# Substitutions in an antibody against spermidine N(1)-acetyltransferase

The target is spermidine N(1)-acetyltransferase from Piscirickettsia. Its binding site spans helices, strands and loops near the C-terminus, mixing charged and hydrophobic side chains.

Target sequence: MAVHAKRVYFRAIEETDIDYLYLWSNDDEINEMLCGWHFPGSKGFIRDWVANQDKDQNNRRFIICNSDDNKPIGTISLVHIDWKNRNAYLGIMIGNKEYQGKGYGEESIKLITDYSFLELDLVRLDTDIIEYNYKSIGLFEKLGWIKEGCKNNFFYRKGKRWHRLSYGIEK

Starting antibody Fv: VH: QVQLVQSGAEVKKPGASVKVSCKASGYTSIVNYVNWVRQAPGQGLEWMGLINVFNGTPNYAQKLQGRVTMTTDTSTSTAYMELRSLRSDDTAVYYCARFSRFTADYYWGQGTLVTVSS VL: DIQMTQSPSSLSASVGDRVTITCKASQNIFYSLGWYQQKPGKAPKRLIYSAEFLESGVPSRFSGSGSGTEFTLTISNLQPEDFATYYCQQQDGYRFTFGQGTKLEIK

Here is the predicted structure of the unmutated complex.
Amino acid sequence: MAVHAKRVYFRAIEETDIDYLYLWSNDDEINEMLCGWHFPGSKGFIRDWVANQDKDQNNRRFIICNSDDNKPIGTISLVHIDWKNRNAYLGIMIGNKEYQGKGYGEESIKLITDYSFLELDLVRLDTDIIEYNYKSIGLFEKLGWIKEGCKNNFFYRKGKRWHRLSYGIEK
Amino acid sequence: QVQLVQSGAEVKKPGASVKVSCKASGYTSIVNYVNWVRQAPGQGLEWMGLINVFNGTPNYAQKLQGRVTMTTDTSTSTAYMELRSLRSDDTAVYYCARFSRFTADYYWGQGTLVTVSS
Amino acid sequence: DIQMTQSPSSLSASVGDRVTITCKASQNIFYSLGWYQQKPGKAPKRLIYSAEFLESGVPSRFSGSGSGTEFTLTISNLQPEDFATYYCQQQDGYRFTFGQGTKLEIK
């Protein structure tokens, strides 16, 4: 299923995306800014991960594509969707460096938020941001997300421990 | 374009209450928080609190807890701030400010002068 | 509530000057600090959000920096329209506070 905005749209992850996903998941600059897994991944690991995307209705992961040239630019996900309590966690990564810092992340978060609230009837989204990721902090705060919590010294990276900041937005 | 229109100036005696309204006008769904900020003559800005317009949940500045009530009426796109047990140092211009997640921007009302004098 | 201490309280400068205003938070607020400009008789206008990011339409002569507990607003090449009062504001969860303000006056 595709979800459209002015400069981006979302589509399902396909096997043709494995090379992009492999490149992005192994890029140290990108992974420093993410909360999740931080080990180099083999192509086999990425292929298995792609093959399993359709097996879980509580996780919806998409490729972000540029509307003009259909080029994959990143991923956006609703994970741990709780259909009873009507909430989910949001993950986003702009992997294509040509598209970073140009408002595509902002447009993508607006689009998934509207999709979540209007089509999926969710009432709340959450995300977590590592404390030194000031660009993501600025992006989410610009979009009206509220810093609701801090898990002290949650991450270990580059010989230091870093706080995990929790952000939320309500319908 | 979204505009916030506040109720008119008021003169009150100490011990009274005041209720200031803030109506969103124009075609929009402002769906985030409404903040209330006041400014006494010649003084700085003081945040009073905010209210979530979707679920009606307020959060008040600690110094005003117990004296302030913030409400919203979604059918009229109007937010309200009521300040009770007024004192002379409550004389101020009261502003509302609303965030729109669609424009990612804050919109401010024109301000409401509340004068508290005996 | 988090206290925001802003300095100086007033500042005199000439057109073309570069000025720096500082803001100190009573506890770590990471990057969650905005800068506002207010002219007499008008509502405040946000210039900067999340310490360093300019609002749309704000001239690049305005810049913000800092993290944690100490933050700066710098205005380069002052223009006549920049003479106003400036406030920092923190946003930590659902509770906000402003600094005391800095009045920037023409020398």

The prefixes H: and L: mark the binder's heavy and light chains, each numbered sequentially; unprefixed residues belong to the target. Every structure and outcome here comes from computation, not from an assay.

## H:Phe54 to Asn, H:Thr103 to Asp, L:Gly93 to Asn

H:Phe54 rests against Lys171, H:Thr103 has no stable contact, and L:Gly93 hydrogen-bonds to Lys147, backbone to backbone. With these substitutions, predicted binding goes down sharply. No reliable pose emerges, so the cause is unclear.

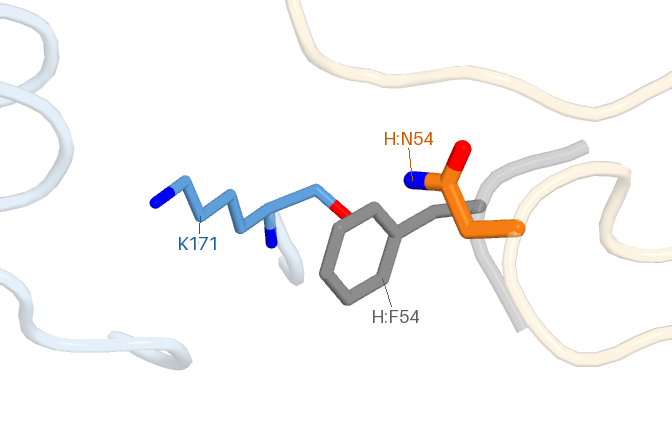
H:Phe54 to Asn near Lys171, overlaid on the earlier pose, with the old side chain gray, the new orange and the target blue. Each close-up shows one of several predicted models, with close polar atoms joined by dashes; the description keeps to bonds found in a majority of the models.

## H:Phe54 to Ile, L:Phe30 to Asn, L:Asp92 to Tyr

H:Phe54 meets Lys171, L:Phe30 lies against Glu131, His163 and Leu165, and L:Asp92 grazes Lys147. Next to the running best, this candidate is predicted to bind far worse. Its placement is uncertain, but a small amide may poorly replace L:Phe30's broad ring.

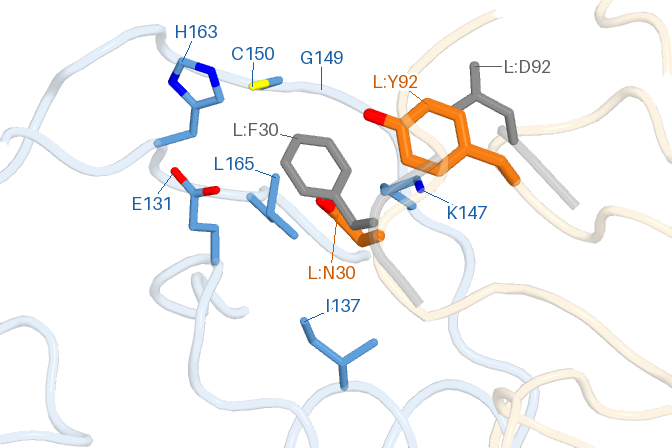
L:Phe30 to Asn and L:Asp92 to Tyr, overlaid near Lys147, His163 and Leu165.

## H:Phe102 to Ala, L:Phe53 to Tyr

The H:Phe102 backbone hydrogen-bonds to Lys110, while L:Phe53 covers Tyr134 and Gly138. In silico, affinity declines. L:Tyr53 adds hydrogen bonds to the backbone of Tyr134 and Lys135, and L:Phe30 trades Glu131 for Lys147. H:Ala102 loses the Lys110 bond, which may outweigh the gains.

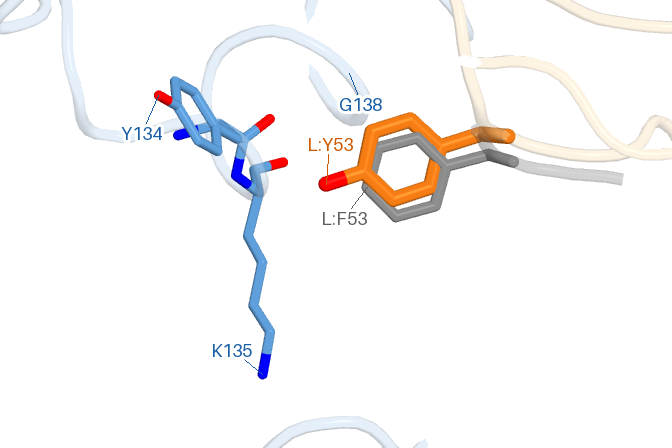
L:Phe53 to Tyr beside Tyr134, Lys135 and Gly138.

## L:Tyr31 to Met, L:Phe53 to Tyr

Both original rings touch Tyr134, with L:Tyr31 also reaching Ile137. What follows from changing them is a large predicted impairment of binding, with no dependable pose. Flexible methionine may cover this helix less well than a flat ring.

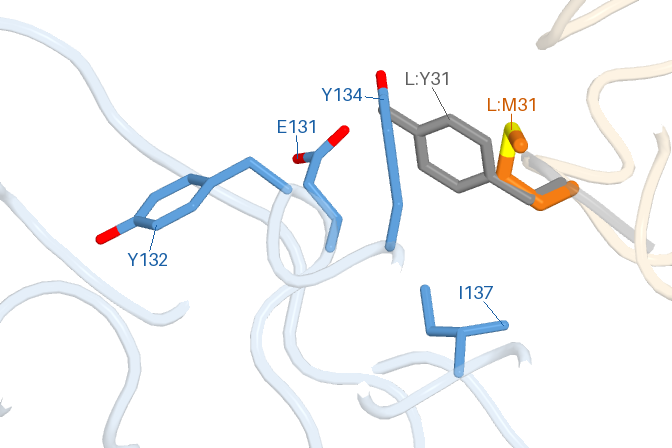
L:Tyr31 to Met beside Tyr134 and Ile137.

## H:Ala104 to Lys, L:Asp92 to Trp

H:Ala104 sits against Lys142, and L:Asp92 brushes Lys147. These substitutions produce much weaker predicted binding. The pose is unresolved, but adding a positive charge near one lysine and removing a negative charge near another could both be costly.

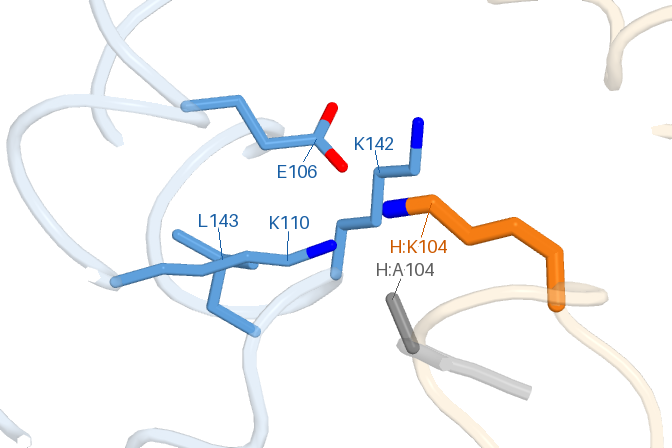
H:Ala104 to Lys, overlaid near Lys110 and Lys142.

## H:Tyr33 to His, H:Ala104 to Asp

H:Tyr33, in CDR-H1, contacts Ile146, and H:Ala104 contacts Lys142. Predicted binding drops steeply, and no convincing pose remains. Since both charges at H:104 appear in much poorer candidates, space may be tight there, although neither is tested alone.

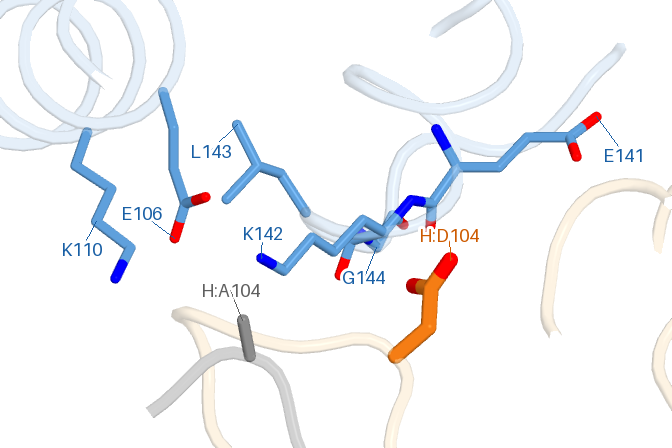
H:Ala104 to Asp, overlaid near Lys142 and Leu143.

## H:Arg101 to Ser, L:Tyr94 to Asn

H:Arg101 leans on Ile169; L:Tyr94 covers Ile146 and Glu148 and hydrogen-bonds to the latter. This candidate is expected to bind far worse than the running best. The model cannot place it reliably; perhaps both replacements are too short to reach their partners.

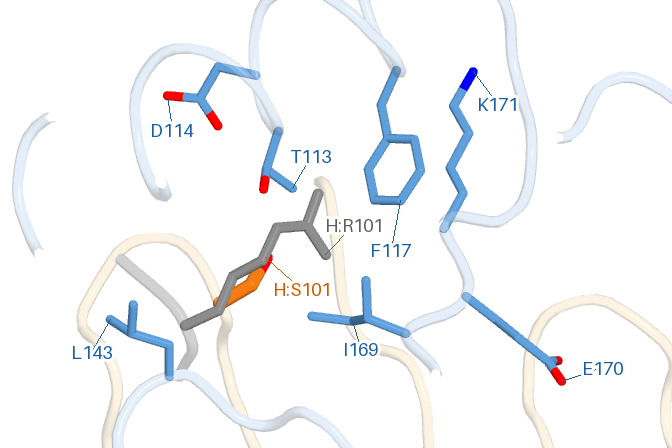
H:Arg101 to Ser near Thr113, Leu143 and Ile169.

## H:Phe102 to Trp, L:Tyr94 to Phe

The original residues hydrogen-bond to Lys110 and Glu148, respectively. Computed affinity falls below the running best. H:Trp102 only skims Lys110 and Asp114, while L:Phe94 keeps its packing but lacks the hydroxyl that bonds to Glu148. Either lost bond could explain the decline.

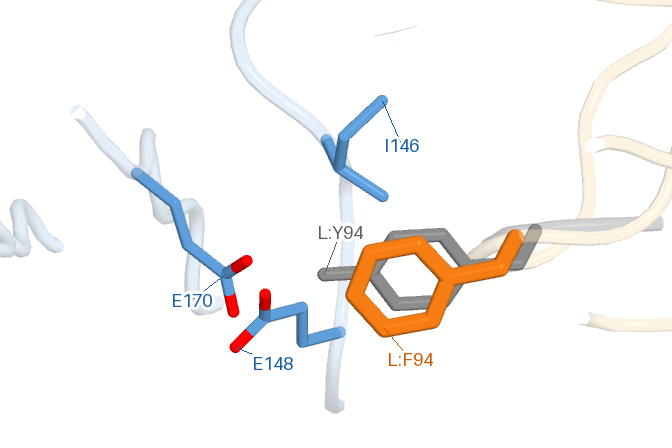
L:Tyr94 to Phe beside Ile146 and Glu148.

## H:Phe99 to Tyr, H:Ala104 to Pro

In CDR-H3, H:Phe99 lies over Leu143 and Gly144, and H:Ala104 meets Lys142. The predicted consequence is severely impaired binding, without a trustworthy pose. The hydroxyl may fit poorly, or proline may distort the loop.

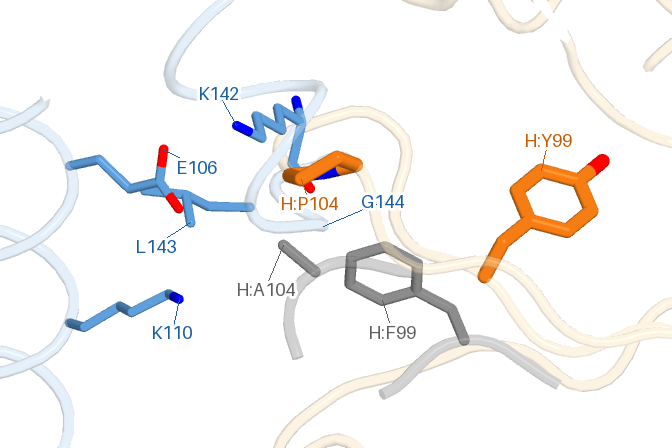
H:Phe99 to Tyr and H:Ala104 to Pro, overlaid near Lys142, Leu143 and Gly144.

## H:Asn52 to Asp, L:Phe30 to Pro

H:Asn52 hydrogen-bonds to Glu170, and L:Phe30 contacts Glu131, His163 and Leu165. The pair yields much weaker modelled binding and no settled pose. Aspartate would probably repel Glu170, and proline removes the aromatic surface.

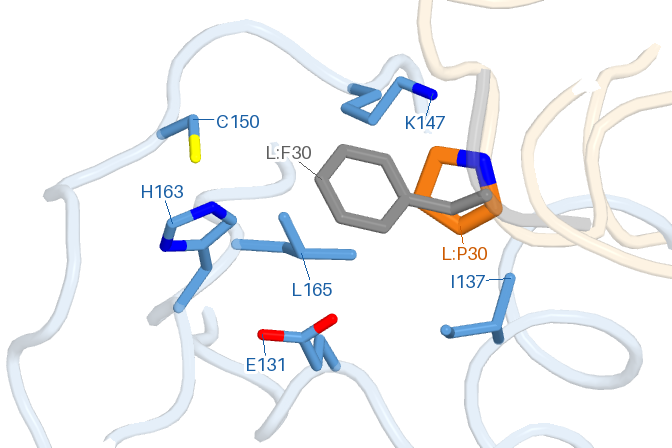
L:Phe30 to Pro, overlaid near Glu131, His163 and Leu165.

## H:Phe102 to Leu, L:Gly93 to Asp

Both original residues bond through their backbones, to Lys110 and Lys147 respectively. Predicted binding goes far down. With no reliable pose, contacts cannot explain why, though aspartate might be unwelcome near Glu148.

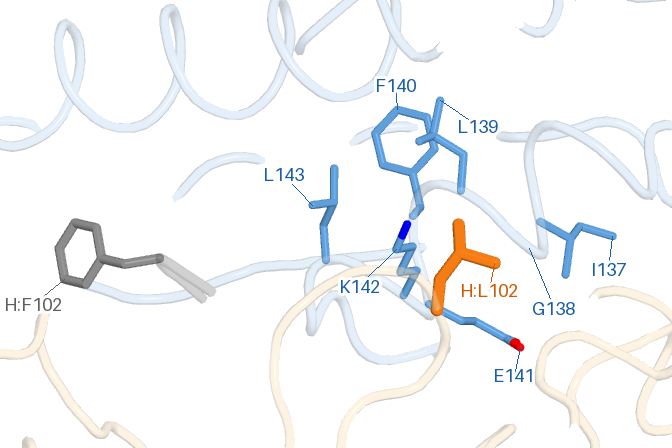
H:Phe102 to Leu, overlaid near Glu141, Lys142 and Leu143.

## H:Phe54 to Asn, H:Arg101 to Met

H:Phe54 touches Lys171, and H:Arg101 touches Ile169. This candidate is predicted to bind better, and it becomes the running best.

H:Asn54 keeps the Lys171 contact and adds a hydrogen bond to its backbone. H:Met101 settles against Thr113 and Leu143, while H:Ile30 gains Phe117. Methionine is long but uncharged, which plausibly suits this largely nonpolar patch, although the two substitutions cannot be credited separately.

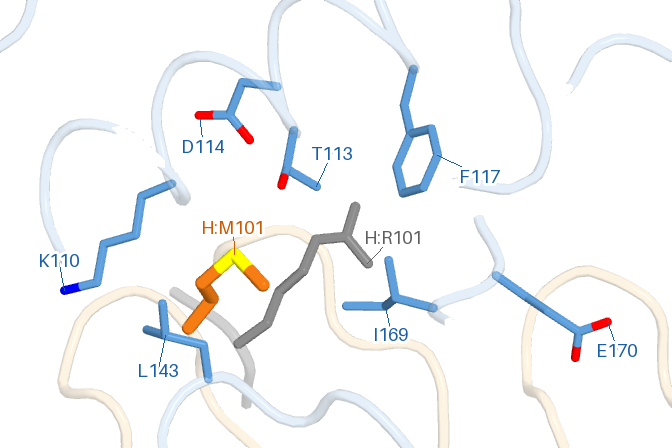
H:Arg101 to Met among Thr113, Leu143 and Ile169.

## L:Gly93 to Asn, L:Tyr94 to Arg

In CDR-L3, L:Gly93 bonds to the Lys147 backbone, and L:Tyr94 engages Ile146 and Glu148. In silico, affinity improves, and both substitutions are carried forward.

L:Asn93 preserves the backbone bond and adds contact with Glu148. L:Arg94 still covers Ile146 and forms a salt bridge with Glu148, which may outweigh repulsion from nearby Arg124. L:Phe30 gains Lys147 and L:Gln91 gains Ile146, while L:Ile29 loses its Lys147 bond.

The running best now holds two of the first candidate's substitutions. That casts suspicion on the third, H:Thr103 to Asp, though the backgrounds differ.

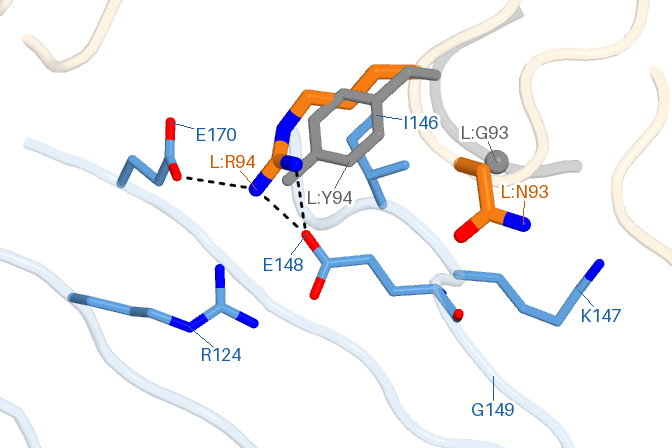
L:Gly93 to Asn and L:Tyr94 to Arg beside Arg124, Ile146, Lys147 and Glu148.

## L:Ile29 to Tyr, L:Tyr49 to Trp, L:Phe96 to Trp

L:Ile29 and L:Phe96 lightly touch Lys147 and Ile146, respectively; framework residue L:Tyr49 covers Gly138 and Lys142. What follows is a large predicted loss of binding.

L:Trp49 adds Glu141 contact and a bond to the Gly138 backbone. However, L:Tyr29 gains nothing, L:Trp96 has no stable contact, and L:Ser32 loses its Lys147 bond. These changes hardly explain so large a loss; the added bulk may disturb the loops.

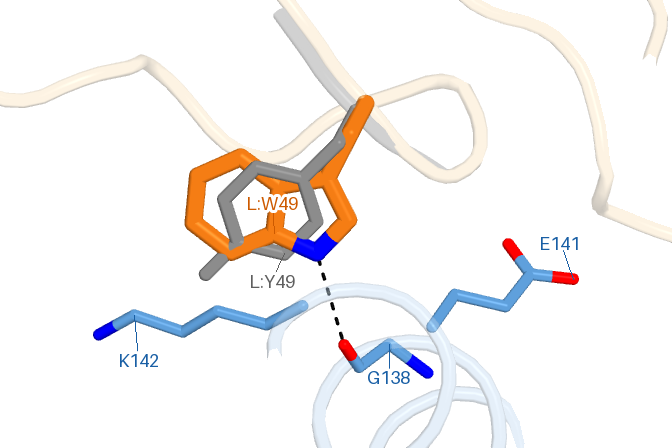
L:Tyr49 to Trp beside Gly138, Glu141 and Lys142.

## H:Asn54 to His, H:Phe99 to Tyr, L:Tyr31 to Lys

H:Asn54 bonds to Lys171, H:Phe99 covers Leu143 and Gly144, and L:Tyr31 spans Tyr134 and Ile137. These substitutions produce far weaker predicted binding.

H:Tyr99 adds a bond to the Lys142 backbone, but H:His54 loses its hydrogen bond and L:Lys31 misses Ile137. Also lost are L:Phe30's contact with Glu131, L:Glu52's with Tyr134 and L:Ser32's bond to Lys147. This suggests a broad loosening of the light chain's grip.

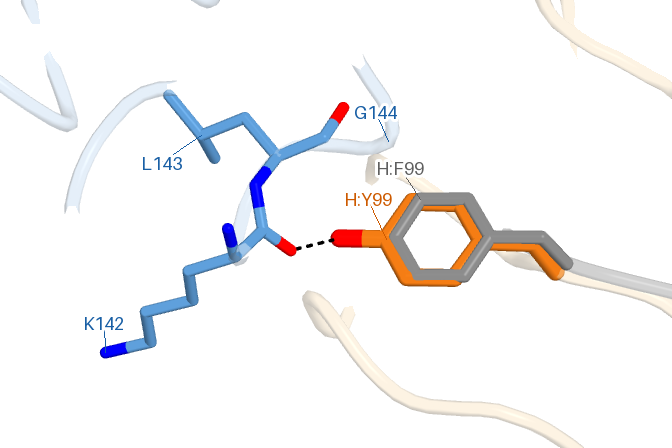
H:Phe99 to Tyr beside Lys142, Leu143 and Gly144.

## H:Phe102 to Pro, H:Asp105 to Glu, L:Glu52 to Leu

H:Phe102 makes the backbone bond to Lys110, H:Asp105 has no lasting contact, and L:Glu52 rests on Tyr134. Predicted binding goes up, giving a new running best.

H:Pro102 retains the bond that the alanine and tryptophan candidates lose, perhaps by holding the loop in a suitable shape. L:Leu52 offers Tyr134 a nonpolar partner, and H:Glu105 stays out of steady contact. H:Ile30 gains Lys171, while L:Ser32 releases Lys147 and L:Gln91 releases Ile146. No single substitution can claim the gain.

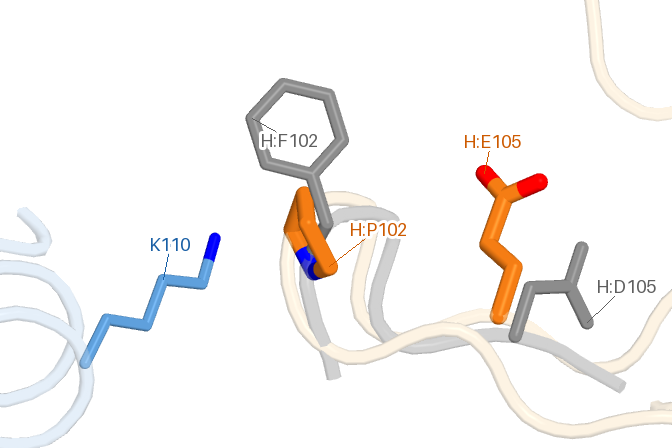
H:Phe102 to Pro and H:Asp105 to Glu, shown with Lys110.

## L:Tyr31 to Arg, L:Ser32 to Tyr, L:Arg94 to Ser

L:Tyr31 covers Tyr134 and Ile137, L:Ser32 bonds to Glu141, and L:Arg94 pairs with Glu148 while touching Ile146 and Glu170. Next to the running best, this candidate is predicted to bind far worse.

L:Arg31 bonds to Tyr134 but abandons Ile137. L:Tyr32 lies against Glu141 and Lys147, exchanging the Glu141 bond for one to the Trp145 backbone. L:Ser94 forfeits the salt bridge and scarcely reaches Ile146, while L:Phe30 loses Glu131 and L:Leu52 loses Tyr134. The new bonds apparently cannot repay these losses.

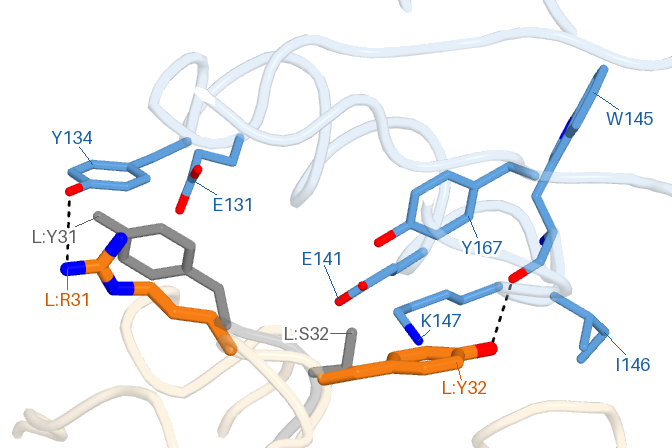
L:Tyr31 to Arg and L:Ser32 to Tyr near Tyr134, Glu141 and Trp145.

## The resulting design and its target

The best design carries H:Phe54 to Asn, H:Arg101 to Met, H:Phe102 to Pro, H:Asp105 to Glu, L:Glu52 to Leu, L:Gly93 to Asn and L:Tyr94 to Arg. It is predicted to bind far better than the start, with a confidently modelled interface.

Final sequence: VH: QVQLVQSGAEVKKPGASVKVSCKASGYTSIVNYVNWVRQAPGQGLEWMGLINVNNGTPNYAQKLQGRVTMTTDTSTSTAYMELRSLRSDDTAVYYCARFSMPTAEYYWGQGTLVTVSS VL: DIQMTQSPSSLSASVGDRVTITCKASQNIFYSLGWYQQKPGKAPKRLIYSALFLESGVPSRFSGSGSGTEFTLTISNLQPEDFATYYCQQQDNRRFTFGQGTKLEIK

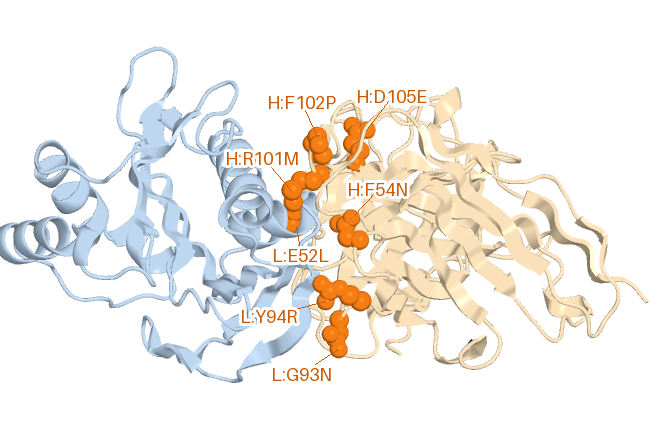
The final complex, with the target pale blue, the binder pale orange and substituted side chains as orange spheres.

Because substitutions come in groups, individual preferences remain inferences. On the heavy chain, the predictions favor nonpolar coverage of Thr113, Phe117 and Leu143 by H:Ile30, H:Phe99 and H:Met101. They also favor proline at H:102, whose backbone bonds to Lys110, a small H:Ala104 against Lys142, and neutral asparagines at H:52 and H:54 beside Glu170 and Lys171.

On the light chain, they favor rings at L:30 over His163 and Leu165, and at L:31, L:49 and L:53 along the Tyr134 to Lys142 helix, joined by L:Leu52. Small serines at L:32 and L:50 bond to Glu141. In CDR-L3, L:Asp92 forms a salt bridge with Lys147, L:Asn93 holds its backbone, and the long, positive L:Arg94 reaches Glu148.

The predictions argue against removing the CDR-L1 rings, shortening H:101 or L:94, adding charge at H:104, placing an acid beside Glu170, or enlarging several light-chain residues together. An extra hydrogen bond repeatedly fails to help when established contacts are lost with it.